Substitutions in a minibinder against a fungal chorismate mutase

The surface covered by the binder lay mainly along one helix of the target, a chorismate mutase from Fungi incertae sedis, and the loop after it. It mixed positively charged side chains with hydrophobic ones. Every structure and binding outcome here came from computational prediction, and none was measured in an assay.

Target sequence: MDLLKEVTLGSLRDTLVRLEDTITFAFIERAQFCTNQKIYEPGALAFDTGFNGTFLEYFLHEVETVHAKVRRYTSPDEYPFSKDLPNPVIPELNFPAYLKTNDINLNPKLYKIYVEKIVPAITKPGDDQNYGTSATRDVEVLQALSRRIHYGKFIAEAKFRDPKLQPKYIELIKCRDSVGIEALLTNTTVEEKLLRRLVKKATIYGASPIHSQSDRLKIQPNVVSQVYKEFIIPLTKEVEVEYLLKRLDD

Starting binder, 65 residues: SIEEVVSIFIRQATDSDSFYENAAKYLLKNYSDDEVAALYAKNGGDAENYEFYRRLGFFVGKLIS

Backbone model:
Amino acid sequence: MDLLKEVTLGSLRDTLVRLEDTITFAFIERAQFCTNQKIYEPGALAFDTGFNGTFLEYFLHEVETVHAKVRRYTSPDEYPFSKDLPNPVIPELNFPAYLKTNDINLNPKLYKIYVEKIVPAITKPGDDQNYGTSATRDVEVLQALSRRIHYGKFIAEAKFRDPKLQPKYIELIKCRDSVGIEALLTNTTVEEKLLRRLVKKATIYGASPIHSQSDRLKIQPNVVSQVYKEFIIPLTKEVEVEYLLKRLDD
Amino acid sequence: SIEEVVSIFIRQATDSDSFYENAAKYLLKNYSDDEVAALYAKNGGDAENYEFYRRLGFFVGKLIS
Repeated sequence: MDLLKEVTLGSLRDTLVRLEDTITFAFIERAQFCTNQKIYEPGALAFDTGFNGTFLEYFLHEVETVHAKVRRYTSPDEYPFSKDLPNPVIPELNFPAYLKTNDINLNPKLYKIYVEKIVPAITKPGDDQNYGTSATRDVEVLQALSRRIHYGKFIAEAKFRDPKLQPKYIELIKCRDSVGIEALLTNTTVEEKLLRRLVKKATIYGASPIHSQSDRLKIQPNVVSQVYKEFIIPLTKEVEVEYLLKRLDD
Repeated sequence: SIEEVVSIFIRQATDSDSFYENAAKYLLKNYSDDEVAALYAKNGGDAENYEFYRRLGFFVGKLIS
């Protein structure tokens, strides 16, 4: 996040649009390889580390260890999947205090959805043995998706600060009305425009001469939009609702 | 047609981001997002002109936002 930039609805929209491009490209890159299911199965790949877990979990922990050392997780828009990460090796920055302090991290749920639903949806079944490369793309996708869904905190705060709507949000929060909060947050017209835009962008970005006649290496444009609709938008709303339910806590 | 316009841009292409940005702006001023996406569905995988389409598509995608 740019520490010198004021948080506005405009700057939030600009960031969300950039994250759409990042996610779309990350899906395109991951889709170049087969599912490679052994990456996600404990013990399926023999690797000499003593680590108990899947190859992706191992690799993700190694990557996040490095990211933690360069202080990525002190930023209010980046959250780790792994536990037991080191402290930064450089001085921390003080980010502007925009968000209410919170401990919301949906990455465990996101990780399960990614492995169980998103990977099968964007990849061709099979095993092409590209385990390291596929896992590298998996980490890039997971980190982009994590940023996108947790940016719901900034979206929720900005919506809460709207003086026309704040009294209604306060009423719903005090009543613990999660369904009402979600309804007030939701704009189906905006969501439909986003989904249509994603199909167009995936078509444009996903064009490739390598295996242009193979569905395996050319992600179907509607799959990106479907993943957003089924998983990314709902997870973002979960973050928004959870954030708002806690917004008035001391 | 959009294909004829793109043919002209291909012949005039330089190794310059400003060229591709201006071409993207021209296309989206004169054609709908759907027409440009259809161009890519049909021609974006052309191996001979792949690098042109890739560079152009980057700016088209940003402008569709």

At the start, the binder's third helix set D33, D34 and A37 against target K200, with both aspartates forming salt bridges, and Y40 against target I204. The fourth helix and the tail supplied the other contacts. All substitutions were in the binder, and each mutant was built on the running best and compared with it.

Mutant 1 changed A to V at position 37 and A to E at position 38, in the third helix. A37 had rested on target K200, while A38 had no lasting contact. Following these substitutions, the binder was predicted to bind more tightly, and it became the running best. V37 reached target T203 as well as K200, and E38 stayed clear. Binder I64 gained target K200 and I204, while binder D34 lost its salt bridge. Valine's extra carbons probably improved packing, though neither substitution was tested alone.

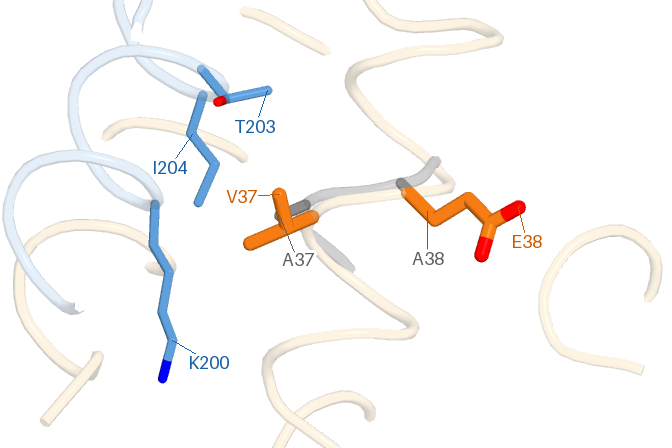
A to V at position 37 and A to E at position 38 near target K200, T203 and I204, with old side chains gray, new ones orange and target residues blue. In every panel, a dashed line is a polar contact in that particular model; a bond that most other predictions lack is treated as absent in the text.

Mutant 2 changed A to L at position 41, which had grazed target T203, and I to T at position 64, which had lain against target K200 and I204. Upon these changes, the complex was predicted to form far less readily. No reliable pose emerged. Leucine may have crowded the third helix's contact face, or threonine may have cost the tail hydrophobic packing.

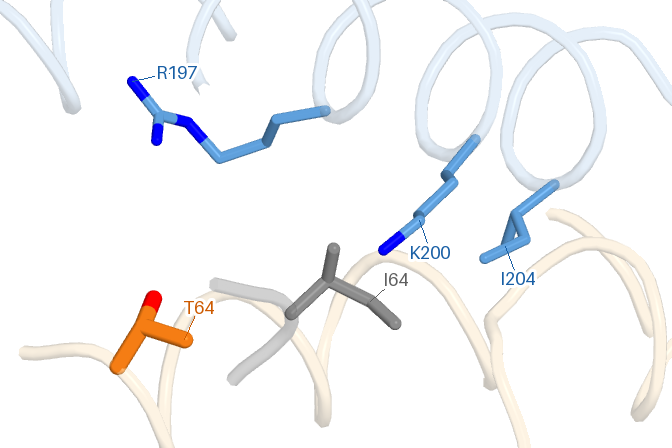
I to T at position 64, overlaid on the earlier pose, with target R197, K200 and I204.

Mutant 3 changed G to S at position 45 and V to N at position 60. G45, in a loop, had shared a backbone hydrogen bond with target I210, and V60, in the fourth helix, had brushed target I204. The computed verdict was a severely impaired binder. It could not be placed with confidence. Serine may have restricted the loop, or a polar amide may have sat poorly beside the target's isoleucine.

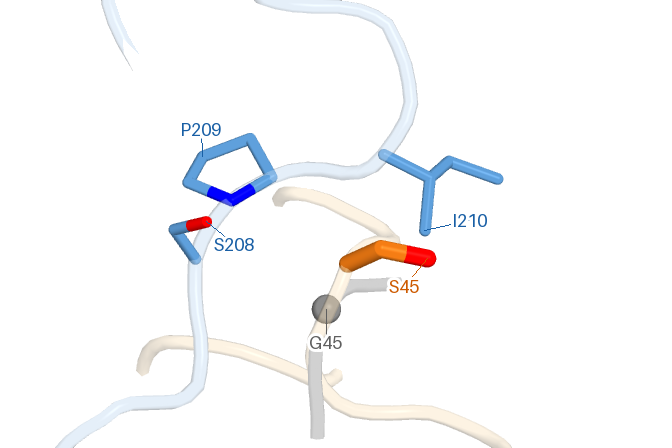
G to S at position 45, overlaid on the earlier pose, with target S208, P209 and I210.

Mutant 4 changed D to Y at position 34 and F to Y at position 58, which had lightly touched target K200 and Y205, respectively. The pair rendered the binder far less potent in prediction, and its placement was uncertain. Losing a negative charge near the lysine may have mattered, but such faint contacts did not explain so large a drop.

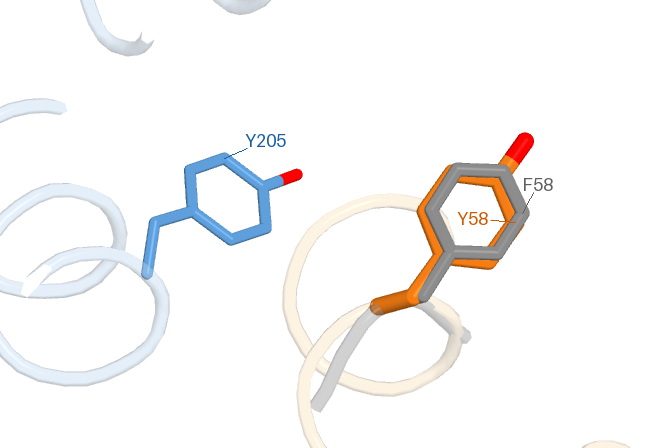
F to Y at position 58, overlaid on the earlier pose, with target Y205.

Mutant 5 changed D to M at position 46, a loop residue just reaching target I210, and Y to L at position 50, where the fourth helix had covered target S208 and P209. Its predicted affinity decreased. M46 found no steady partner, L50 kept only target P209, and binder I64 lost target I204. Leucine probably covered the target loop less well than a flat ring.

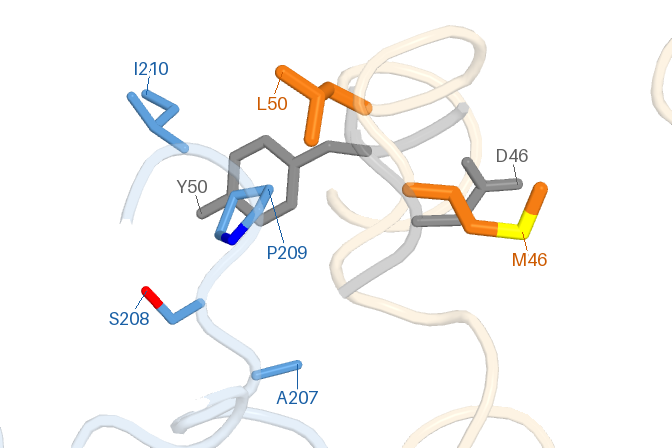
Y to L at position 50 and D to M at position 46, with target A207 through I210.

Mutant 6 changed Y to F at position 50, over target S208 and P209, and K to R at position 62, which had skimmed target D21 and Y205. Following these substitutions, the binder was expected to bind about as tightly as the running best, which remained mutant 1. Both positions kept their contacts, suggesting that the ring at position 50 mattered more than its hydroxyl.

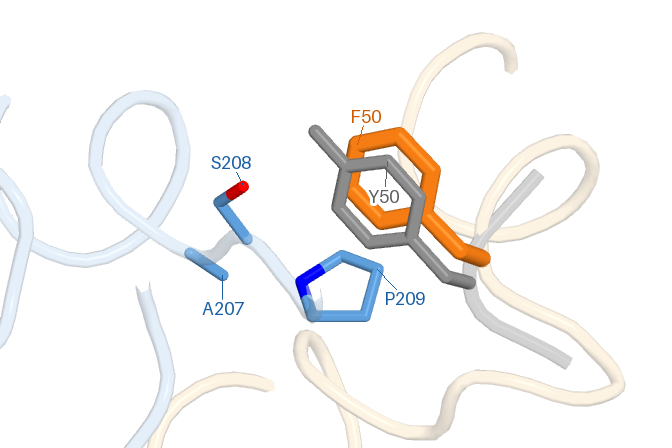
Y to F at position 50, with target A207, S208 and P209.

Mutant 7 changed G to Q at position 45, whose backbone had bonded to target I210, and G to F at position 61, where the fourth helix had grazed target K201 and Y205. Upon these changes, the modelled complex formed far less readily. There was no dependable pose to inspect. A phenyl ring may not have fitted where the helix passed the target, though the loop change could also have contributed.

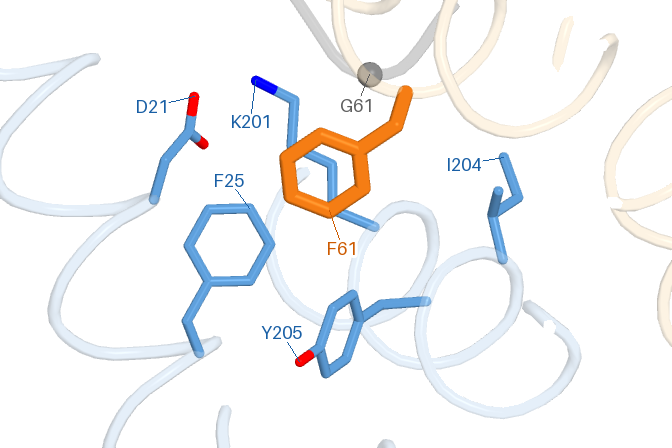
G to F at position 61, with target D21, F25, K201, I204 and Y205.

Mutant 8 changed V to D at position 37, which had pressed against target K200 and T203, and G to Y at position 45, the backbone partner of target I210. The predicted verdict was a greatly impaired binder, with no settled pose. Aspartate offered the lysine an opposite charge but plausibly gave up packing along its carbon chain, and tyrosine may have distorted the binder's loop.

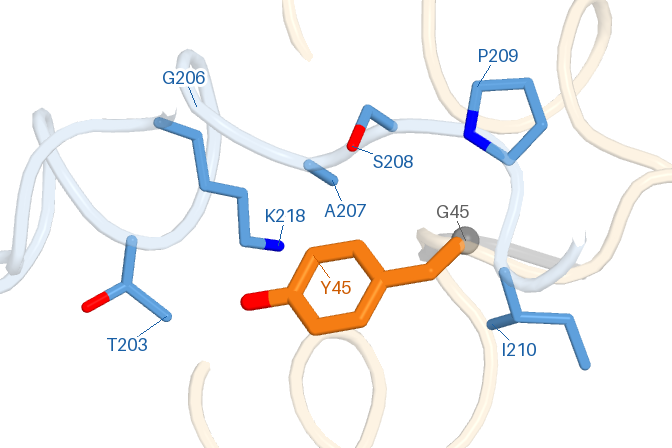
G to Y at position 45, overlaid on the earlier pose, with target T203, G206 through I210, and K218.

Mutant 9 changed L to V at position 39, which had no steady target contact, and I to V at position 64, which had rested on target K200 and I204. The pair was predicted to make the binder more potent, and this became the running best. V39 stayed off the interface, while V64 lay against target K200 and K201. The smaller side chain may have fitted the two lysine stems better, although an indirect effect of V39 remained possible.

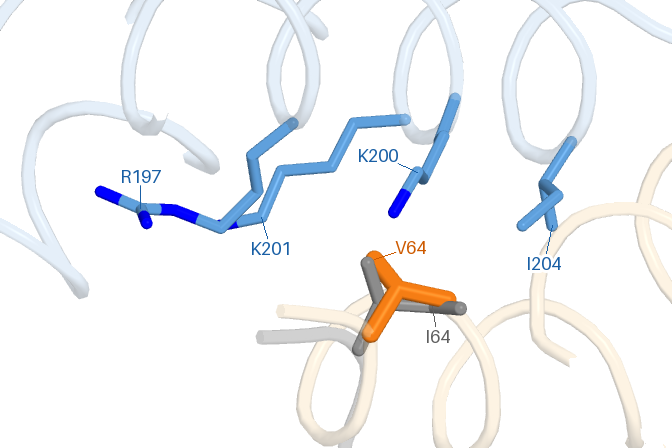
I to V at position 64, with target R197, K200, K201 and I204.

Mutant 10 changed S to K at position 18 and N to D at position 22 in the second helix, plus Y to W at position 40 and N to Y at position 43 in the third. Only Y40 had held a steady contact, with target I204. Predicted affinity increased, and all four were carried into the new running best. W40 still lay on target I204, and the others made no lasting contact. The broader ring may have covered the isoleucine better, but the contacts did not single out a cause.

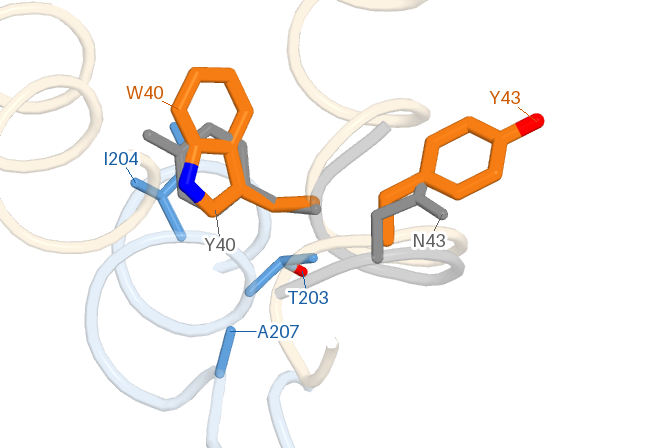
Y to W at position 40 and N to Y at position 43, with target T203, I204 and A207.

Mutant 11 changed G to K at position 45, by now only brushing target A207 through I210, and F to G at position 58, which had grazed target F25 and Y205. Following these substitutions, the binder was predicted to bind less tightly. K45 leaned on target S208, binder W40 gained target A207, and G58 faintly touched only target Y205. Position 45 could evidently hold a side chain, so the loss may have come from glycine weakening the fourth helix.

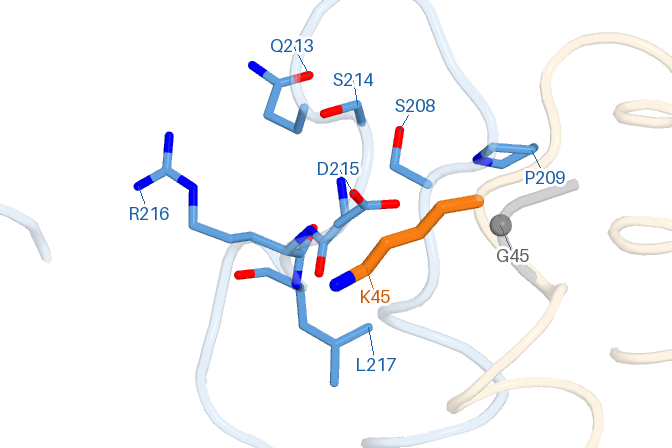
G to K at position 45, with target S208, P209 and Q213 through L217.

Mutant 12 changed G to Y at position 45, in light contact with the target loop, and V to R at position 60, which now sat against target I204. Upon these changes, the complex was computed to form far less readily. No trustworthy pose was found. Arginine probably suited neither the hydrophobic contact nor the positive surface nearby, but its effect could not be separated from tyrosine's.

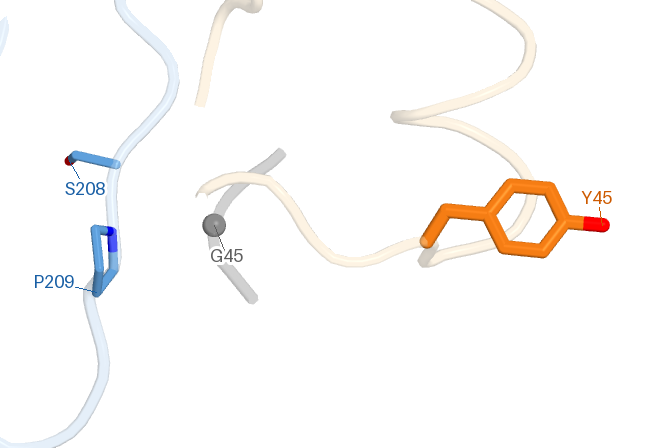
G to Y at position 45, overlaid on the earlier pose, with target S208 and P209.

Mutant 13 changed W to Y at position 40, F to Y at position 59, G to A at position 61 and V to I at position 64. W40 had covered target I204, F59 had no steady contact, G61 had skimmed target D21, K201, I204 and Y205, and V64 had met target K200 and K201. The computed verdict was an impaired binder. Y40 and I64 kept those partners, Y59 stayed clear, and A61 pressed on target K201 and Y205. Binder S65 traded its hydrogen bond with target K200 for bonds to target R13 and K201. Reversing two retained substitutions may have hurt, as may the added methyl at position 61.

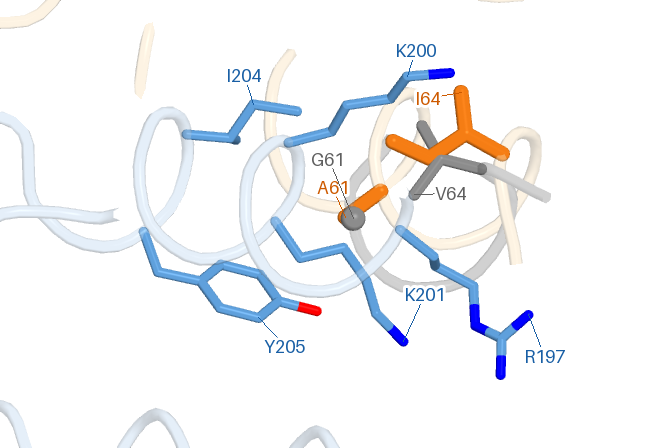
V to I at position 64 and G to A at position 61, with target R197, K200, K201, I204 and Y205.

Mutant 14 changed G to V at position 61, with its same light contacts, and S to D at position 65, which had made a backbone hydrogen bond to target K200. The pair was expected to leave the binder far less potent. V61 met target K201, I204 and Y205, and D65 formed a salt bridge with target K193. Despite these added contacts, branched valine may have wedged the helix out of its preferred position.

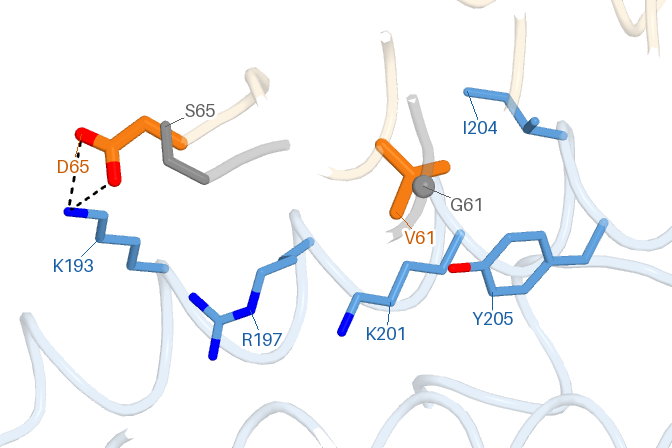
G to V at position 61 and S to D at position 65, with target K193, R197, K201, I204 and Y205.

Mutant 15 changed F to A at position 58, which had brushed target F25 and Y205, and S to D at position 65, hydrogen bonded to target K200. Its predicted affinity decreased. A58 grazed only target Y205, D65 kept the bond and added a salt bridge to target K193, and binder Y50 lost target S208. The phenylalanine may have supported the fourth helix. The milder drop than in mutant 14, which shared D65, suggested that V61 had been costly there.

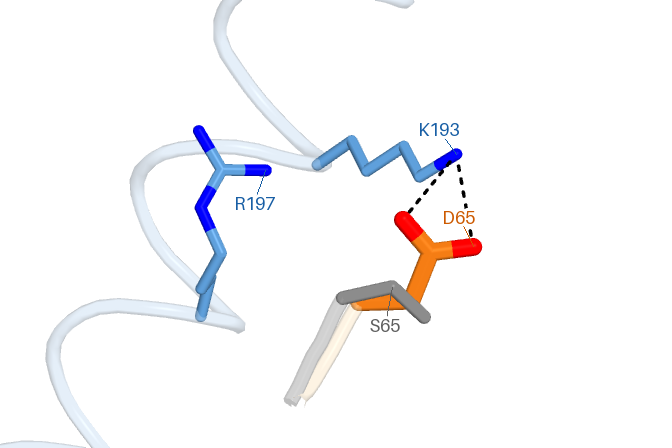
S to D at position 65, with target K193 and R197.

Mutant 16 changed W to F at position 40, G to V at position 61, V to I at position 64 and S to D at position 65. W40 had lain on target I204, G61 had skimmed the target's helices, V64 had met target K200 and K201, and S65 had bonded to target K200. Upon these changes, the modelled complex formed far less readily. F40 kept target I204, and V61 pressed on target K201, I204 and Y205, but I64 held only target K200 and D65 merely grazed target R197. Binder G45 gained a backbone bond to target A207, while V37 lost target I204 and Y50 lost target S208. These scattered changes were consistent with bulk at position 61 shifting the binder.

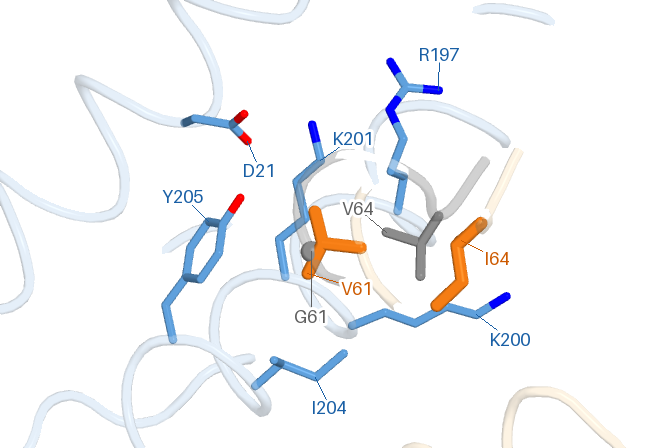
G to V at position 61 and V to I at position 64, with target D21, R197, K200, K201, I204 and Y205.

The overall best was mutant 10, which also carried the substitutions of mutants 1 and 9. It was predicted to bind far better than the start, with a confidently modelled interface.

Final binder: SIEEVVSIFIRQATDSDKFYEDAAKYLLKNYSDDEVVEVWAKYGGDAENYEFYRRLGFFVGKLVS

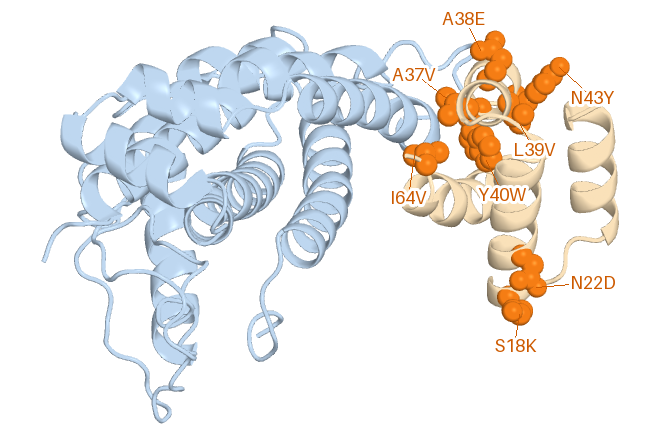
The final complex, with the target pale blue, the binder pale orange and side chains that differ from the start as orange spheres.

The predictions favored a binder gathered around target K200 and I204. Binder D33 supplied a negative charge for the lysine, and compact hydrophobic residues filled in nearby: V37 against target K200, T203 and I204, V60 against target I204, and V64 against target K200 and K201. A large aromatic ring at position 40 covered target I204, and Y or F at position 50 covered target S208 and P209. Binder K62 and S65 added backbone hydrogen bonds to target Y205 and K200, respectively.

The predictions also favored keeping glycine at positions 45 and 61 and phenylalanine at position 58, light as their contacts were. They disfavored mutants with added bulk at position 61, polar or charged replacements at positions 37, 60 or 64, or aspartate at position 65, even when it formed a salt bridge. Because substitutions always came in groups, each of these preferences remained an inference.